A minibinder for a bacterial DUF1488 domain-containing protein

The surface we are looking at belongs to a bacterial DUF1488 domain-containing protein. The binder covers a helical stretch carrying a tryptophan, several acidic side chains and a couple of arginines, along with a neighbouring loop near the start of the chain. All the structures and outcomes here are model predictions, and none comes from an experiment.

Here is the target: MNQSIQFPDREEWDEAEKRVLFPAIVDGLLVECMISADVIIKRYGKAYCPLELFRQHRWDLEEEFETVILSGRDDKFGRYSLPSDCSANK

And here is the starting minibinder, 91 residues long: SLELYLFVARLVSAHYRILRAMAETRPRSEVKQAVKLVVNYVKRQVRRRFNVSEARLKRIAKAVASYLRKNLQPILQEKSRRLRRRARQQQ

A model of the two together, with the target as the first chain:
Amino acid sequence: MNQSIQFPDREEWDEAEKRVLFPAIVDGLLVECMISADVIIKRYGKAYCPLELFRQHRWDLEEEFETVILSGRDDKFGRYSLPSDCSANK
Amino acid sequence: SLELYLFVARLVSAHYRILRAMAETRPRSEVKQAVKLVVNYVKRQVRRRFNVSEARLKRIAKAVASYLRKNLQPILQEKSRRLRRRARQQQ
């Protein structure tokens, strides 16, 4: 299976849900990826804002999200999150 | 083994200069693909020269990829900041 996954160089902060939203293009189709501030801070510390911490670690995070996307484990709205992300159920 | 470590370090160092230049001038997707090609090349060279298990080879490949991402991501991030500034100037 040779699925094409690309990550446009865009991201945004979702203040209501305290998370970073960023797109992926999967075989030409746009999907949404989400990572909560809680996961970002737990992984990389509290010294920076969550959005800047995301930007600093984006490539590593994109590698993880590729695995999640290839496994097909989206939520009921077709969005992708890391397995450990508790806020992904919202 | 020290011999394996030094061999890998030399291969990675030899390619890093080119990858850094690409990160400063080329699209993010091209840089990511180039890193994958370098990692695969290192895997082939290690397999050819050393009798290592596939499990160890996977660990080496992961370490090389992680090293390259850590060193190249700041360059890509700075380029992305410049592009965002330009987009704002066009509003």
């Amino acid at each position: 299976m040779n699925q094409s996954i690309q990550f446009p160089d865009r991201e945004e902060w979702d203040e209501a849900e305290k998370r970073v939203l960023f797109p992926a293009i999967v075989d030409g189709l746009l999907v949404e990826c989400m990572i909560s501030a809680d996961v970002i801070i737990k992984r990389y510390g509290k010294a920076y804002c969550p959005l800047e911490l995301f930007r600093q670690h984006r490539w590593d995070l994109e590698e993880e999200f590729e695995t999640v996307i290839l496994s097909g484990r989206d939520d009921k709205f077709g969005r992708y999150s890391l397995p450990s992300d508790c806020s992904a159920n919202k | 083994s020290l011999e394996l470590y030094l061999f890998v370090a030399r291969l990675v160092s030899a390619h890093y200069r080119i990858l850094r230049a690409m990160a400063e001038t080329r699209p993010r997707s091209e840089v990511k693909q180039a890193v994958k090609l370098v990692v695969n090349y290192v895997k082939r060279q290690v397999r050819r020269r050393f009798n290592v298990s596939e499990a160890r080879l996977k660990r080496i490949a992961k370490a090389v990829a992680s090293y390259l991402r850590k060193n190249l991501q700041p360059i890509l991030q700075e380029k992305s900041r410049r592009l965002r500034r330009r987009a704002r100037q066009q509003q």

The binder meets the target with its second and third helices. From helix 2, Val31, Lys32 and Val35 rest against the target's Trp59, and Arg69, Gln73, Leu72 and Leu76 join them from helix 3. Salt bridges and hydrogen bonds lie around this cluster. Each step makes one or more swaps in the running best, which for now is the starting design.

We begin with K32E, in helix 2, and it is expected to hurt badly. The binder's Lys32 lies against the target's Trp59 and forms a salt bridge with its Glu62. With glutamate there, the binder can no longer be placed reliably, probably because a negative charge now faces an acidic patch. We keep the starting design.

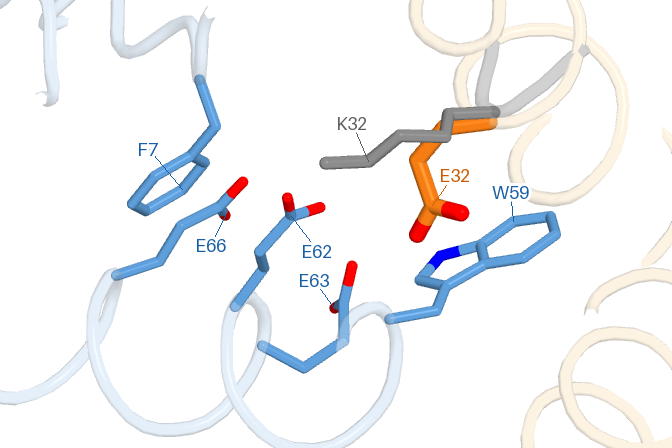
K32E laid onto the earlier design's pose, with the old side chain gray, the new one orange, and target residues including Trp59 and Glu62 blue. These views use one predicted model apiece and draw its polar contacts as dashes; the description keeps to bonds found in a majority of the models.

Next come A9R, Q77L and S80E together, and they are expected to make no real difference. Binder position 9, in helix 1, makes no lasting contact either way. In helix 3, Leu77 still touches the target's Gln56 but gives up the glutamine's contact with Arg55 and its hydrogen bond to Glu52. Glu80 replaces a hydrogen bond to the target's Asp9 with a close approach of like charges. Meanwhile the binder's Lys32 gains salt bridges to target Glu63 and Glu66, so gains and losses may cancel. The running best stays.

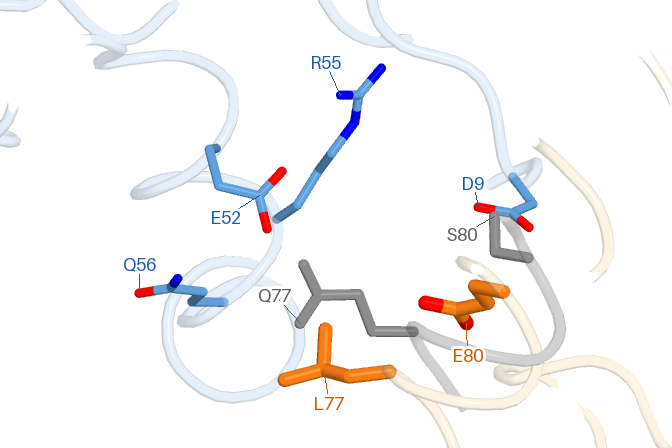
Q77L and S80E beside the target's Asp9, Glu52, Arg55 and Gln56.

The pair S29E and K36S, both in helix 2, is expected to help. The binder's Ser29 has no stable partner, whereas Glu29 reaches the target's loop, resting on Gln6 and hydrogen bonding to the backbone of Phe7, despite the like charge of Glu62 nearby. Ser36 loses the lysine's faint touch on target Glu66. Elsewhere, the binder's Arg84 gains a salt bridge and a backbone hydrogen bond with target Asp9. A better hold on the loop is a plausible explanation, and both swaps are carried forward.

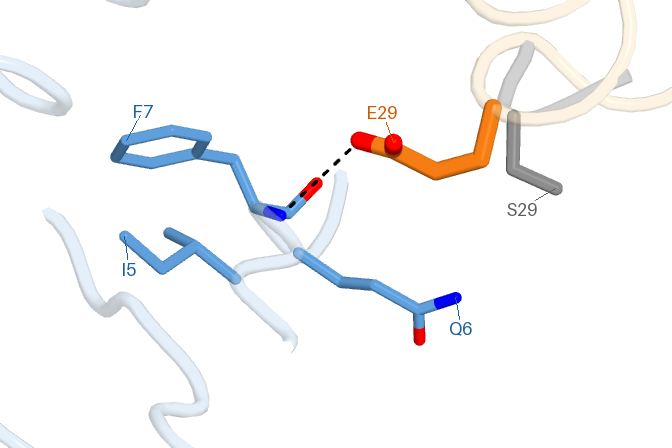
S29E with the target's Ile5, Gln6 and Phe7.

Now S36K puts the lysine back, which is also expected to help. Where serine made no lasting contact, the binder's Lys36 forms a salt bridge with the target's Glu66. This becomes the running best. It differs from the start only by S29E, so we can now credit Glu29 with a benefit of its own.

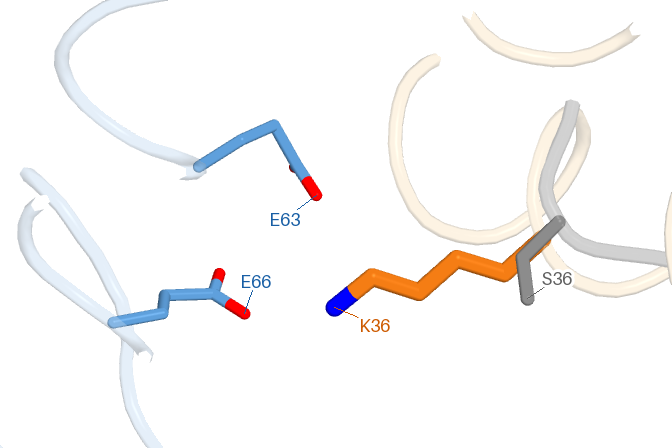
S36K near the target's Glu63 and Glu66.

With K36R, Q77L and R81Q we have a combination that is expected to help. The binder's Arg36 keeps the bridge to target Glu66. Leu77 lies against the target's Arg55 and Gln56, as the glutamine did, but without the hydrogen bond to Glu52, and Gln81 only grazes that same glutamate, where arginine made a salt bridge. So the polar links to Glu52 seem dispensable, and leucine may suit the carbon-rich stems of its neighbours. We cannot tell which swap is responsible, and all three enter the running best.

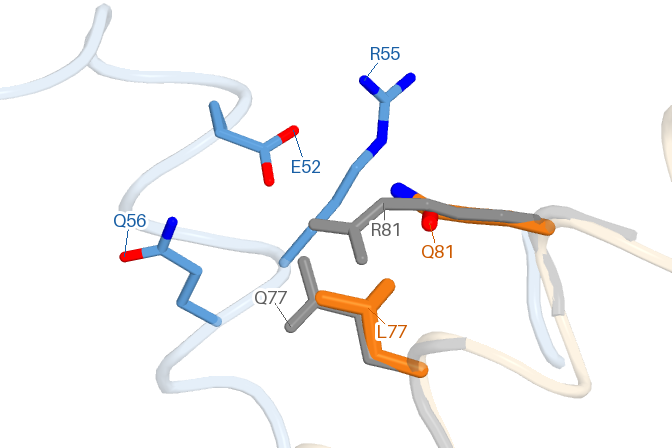
Q77L and R81Q with the target's Glu52, Arg55 and Gln56.

Back in helix 2, E29Y is expected to hurt a great deal. The binder's Tyr29 still leans on the target's Gln6, but the hydrogen bond to the backbone of Phe7 is gone. Further off, the binder's Gln73 loses its hydrogen bond to the backbone of target Arg55. New salt bridges from binder Arg28 and Lys32 evidently do not compensate. Perhaps the bulky ring shifts how the helices sit. Glu29 stays.

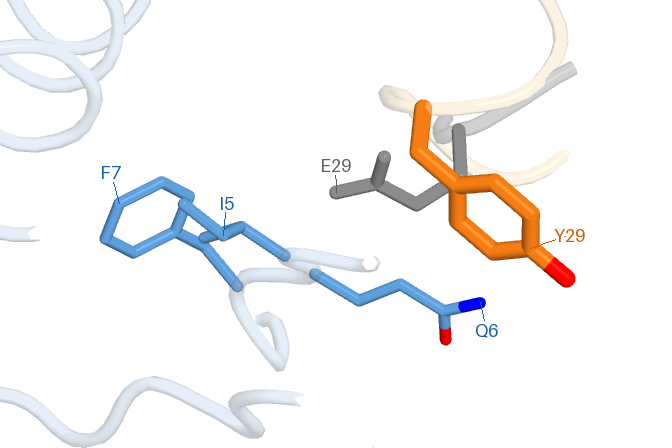
E29Y next to the target's Ile5, Gln6 and Phe7.

The following step combines E29D, K32H and L72M, and we expect it to hurt. Asp29 keeps the charge but is one carbon shorter, and it loses hold of the target's loop. His32 stays against the target's Trp59 without the salt bridge to Glu62, while Met72, in helix 3, only brushes the tryptophan that leucine sat against. Any of these losses could matter, and none of the swaps is kept.

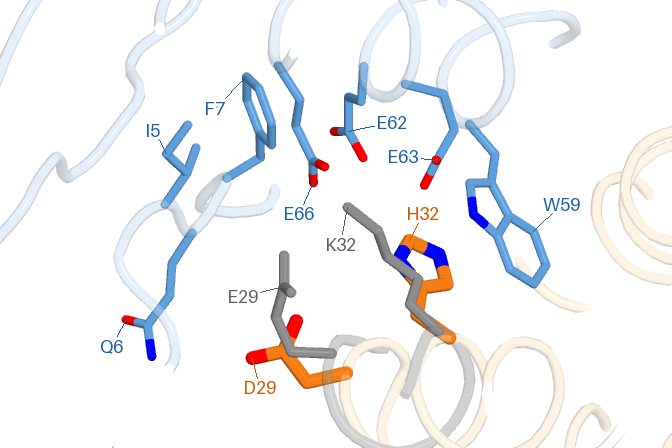
K32H and E29D among target residues including Gln6, Phe7, Trp59 and Glu62.

Reversing a charge in helix 3 with R84E is expected to hurt. The binder's Arg84 sits close to the target's Arg55 and Arg58, but it also forms salt bridges with Asp9 and Glu11 and a hydrogen bond to the Asp9 backbone. Glutamate gives all that up for a glancing contact with Arg55. The acidic loop apparently counts for more here than the nearby positive charges, and the arginine remains.

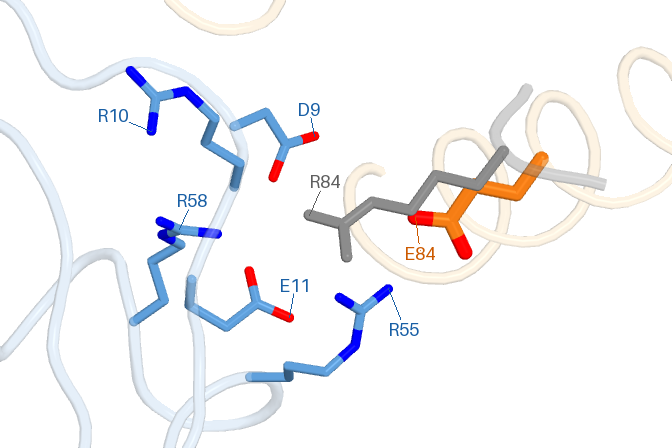
R84E with the target's Asp9, Arg10, Glu11, Arg55 and Arg58.

Then we take L77S, which is expected to hurt as well. The binder's Leu77 covers the target's Arg55 and Gln56, whereas serine scarcely reaches Arg55. A new hydrogen bond from binder Gln73 to the backbone of target Trp59 does not make up the difference. Position 77 seems to need enough bulk to meet the target's helix, so leucine stays.

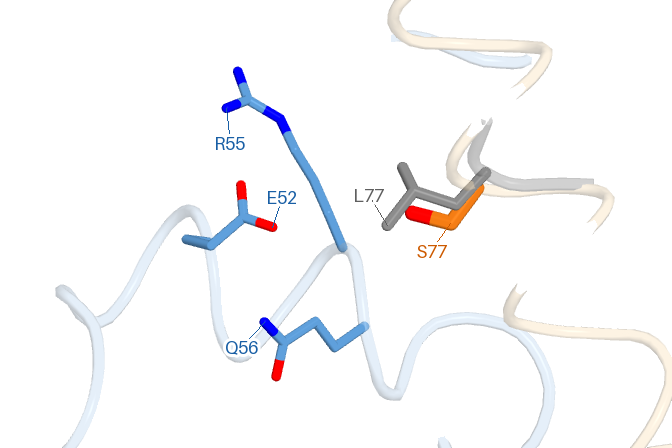
L77S facing the target's Glu52, Arg55 and Gln56.

For R36K, the expectation is that it neither helps nor hurts. Lysine and arginine at this binder position both form the salt bridge with target Glu66, so either long, positive side chain seems to serve. This also suggests that the earlier triple swap owed its gain to the helix 3 changes. The running best keeps Arg36.

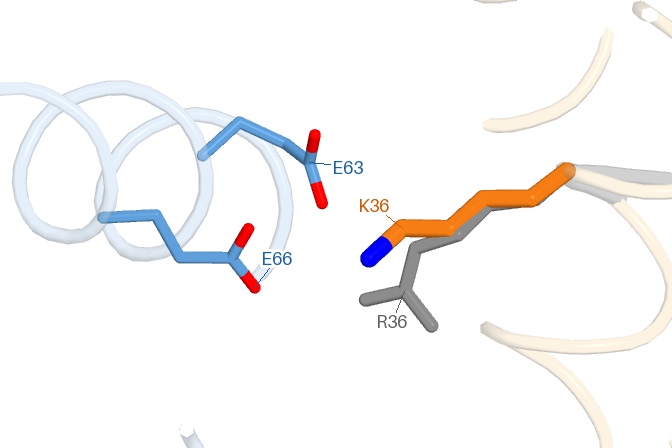
R36K beside the target's Glu63 and Glu66.

The swap R28S, in helix 2, is expected to hurt severely. The binder's Arg28 lies along the target's Arg58, like charges notwithstanding, and forms a salt bridge with Glu62. Serine holds on to neither. Its neighbour Glu29 also loses its contacts with target Gln6 and Phe7, which suggests that the arginine helps position this part of the helix against the loop. We retain Arg28.

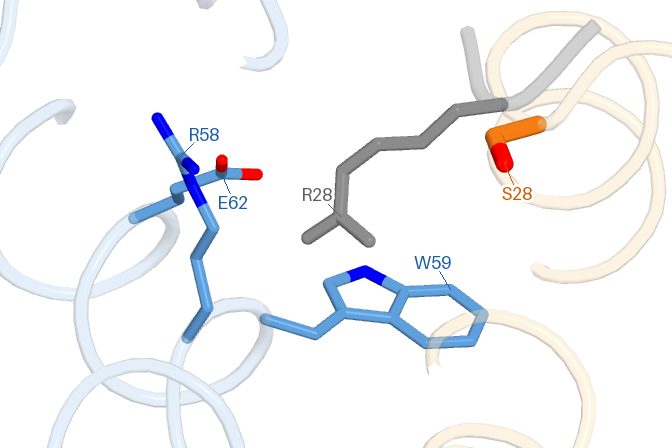
R28S with the target's Arg58, Trp59 and Glu62.

One residue along, E29F is expected to hurt heavily. The glutamate's contacts with the target's Gln6 and Phe7 give way to a complex too uncertain to read. A phenylalanine side chain cannot hydrogen bond to the backbone as glutamate does, and taken with the tyrosine result, this suggests that aromatic rings fit poorly here. The swap is dropped.

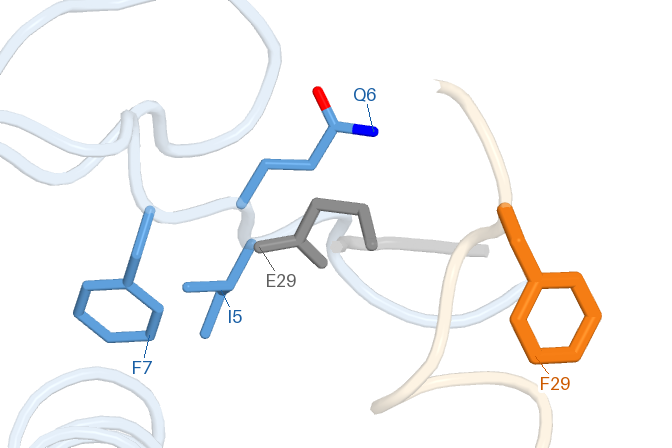
E29F laid onto the earlier design's pose, by the target's Ile5, Gln6 and Phe7.

Made together, R28S, K32R and S80Q are expected to hurt greatly. In the running best, Arg28 and Lys32 both pair with the target's Glu62, and Ser80 hydrogen bonds to its Asp9. The variant has no dependable placement, so we cannot follow those contacts. R28S was very damaging alone and may be explanation enough, which leaves the other two swaps unjudged. None goes forward.

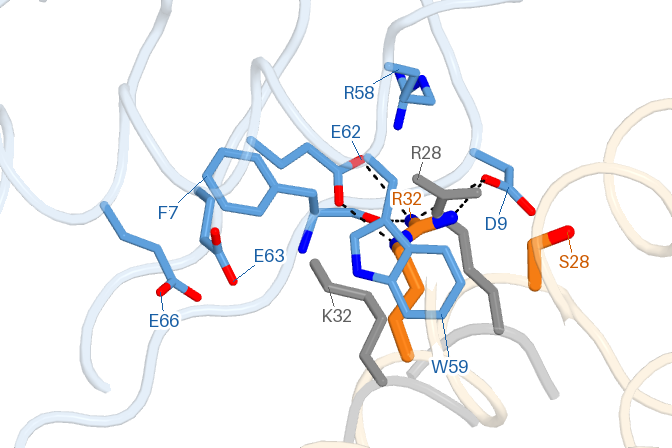
K32R and R28S with target residues including Arg58, Trp59 and Glu62.

In helix 3 we pair R69N with L77Q, and this is expected to hurt by a wide margin. The binder's Arg69 lies across the target's Trp59 and Glu63 and forms a salt bridge with Asp60, while Leu77 covers target Arg55 and Gln56. Again no trustworthy arrangement emerges. Asparagine, short and neutral, is unlikely to do the arginine's jobs, though losing the leucine may contribute. The running best is unchanged.

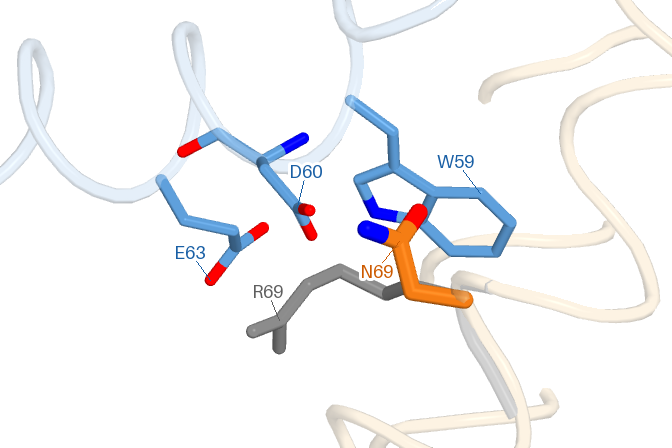
R69N laid onto the earlier design's pose, near the target's Trp59, Asp60 and Glu63.

Now consider E29S with S80E, a step expected to hurt a lot. Ser29 lets go of the target's Gln6 and Phe7, and Glu80 presses a negative charge against target Asp9, where serine offered a hydrogen bond. The binder's Arg84 also loses its bond to the Asp9 backbone. Both helices thus give up hydrogen bonds to the loop, which may explain the size of the drop. Neither swap is kept.

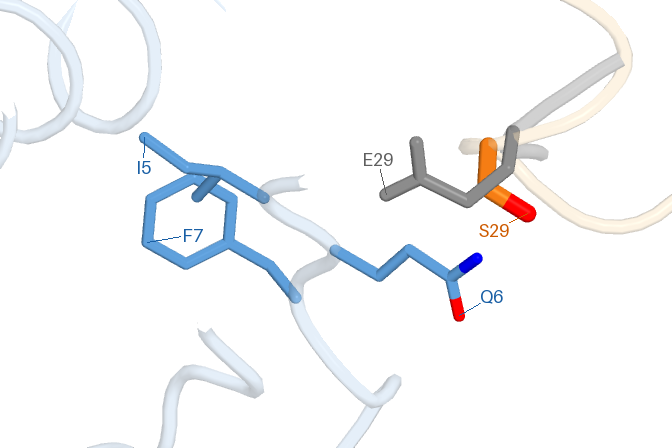
E29S alongside the target's Ile5, Gln6 and Phe7.

Placing two methionines in helix 3, Q81M and R84M, is expected to hurt sharply. Neither keeps a steady hold on the target. The binder's Gln81 had only a light touch on target Glu52, so the more obvious loss is the pairing of Arg84 with target Asp9 and Glu11. The contacts do not explain why this fares worse than R84E. We stay with the running best.

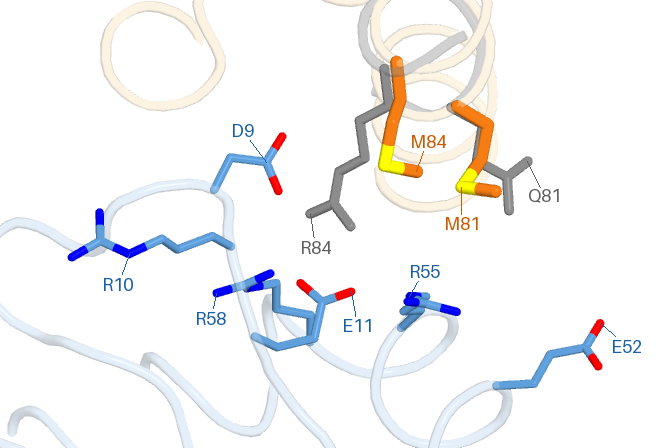
R84M and Q81M with target residues including Asp9, Glu11, Glu52 and Arg55.

The combination of E29T, R69H and Q81H is expected to hurt badly. Thr29 preserves the contacts with the target's Gln6 and Phe7, and His81 skims target Glu52 much as glutamine did. His69 still meets the target's Trp59 but loses Glu63 and the salt bridge to Asp60, and binder Arg84 loses its hydrogen bond to the backbone of target Asp9. Position 69 is a reasonable suspect, although it is never changed alone. These swaps are set aside.

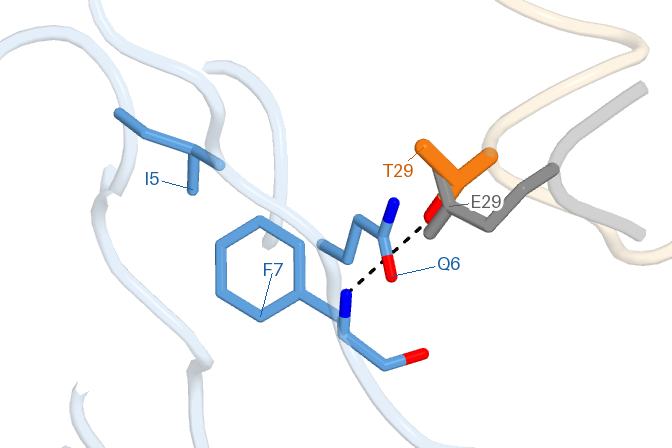
E29T against the target's Ile5, Gln6 and Phe7.

The overall best therefore carries S29E, K36R, Q77L and R81Q. It is predicted to be far better than the start, and its interface is modelled with confidence.

Here is its sequence: SLELYLFVARLVSAHYRILRAMAETRPREEVKQAVRLVVNYVKRQVRRRFNVSEARLKRIAKAVASYLRKNLQPILLEKSQRLRRRARQQQ

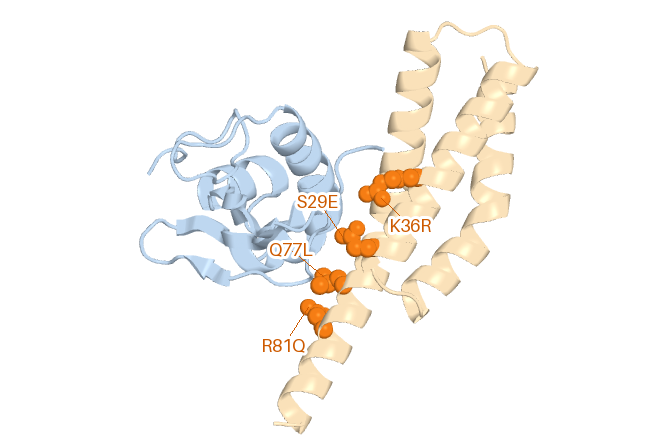
The whole final complex, with the target pale blue, the binder pale orange, and the side chains that differ from the start as orange spheres.

So what does this target want from a binder? At the centre, the predictions favor surrounding the target's Trp59 with hydrophobic Val35, Leu72 and Leu76 and the long stems of Lys32, Arg69 and Gln73. Around that, they favor long, positive side chains facing the target's acids: Arg28 and Lys32 toward Glu62, arginine or lysine at 36 toward Glu66, Arg84 toward Asp9 and Glu11, and, on less direct evidence, Arg69 toward Asp60.

They also favor glutamate at binder position 29, which reaches the backbone of the target's Phe7, and leucine at 77, against the target's Arg55 and Gln56. The binder's Ser80 supplies a hydrogen bond to the loop, while polar links to target Glu52 appear optional. What the predictions advise against in the binder is an acid at 32 or 84, an aromatic ring at 29, and a side chain as short as serine at 28, 29, 36 or 77.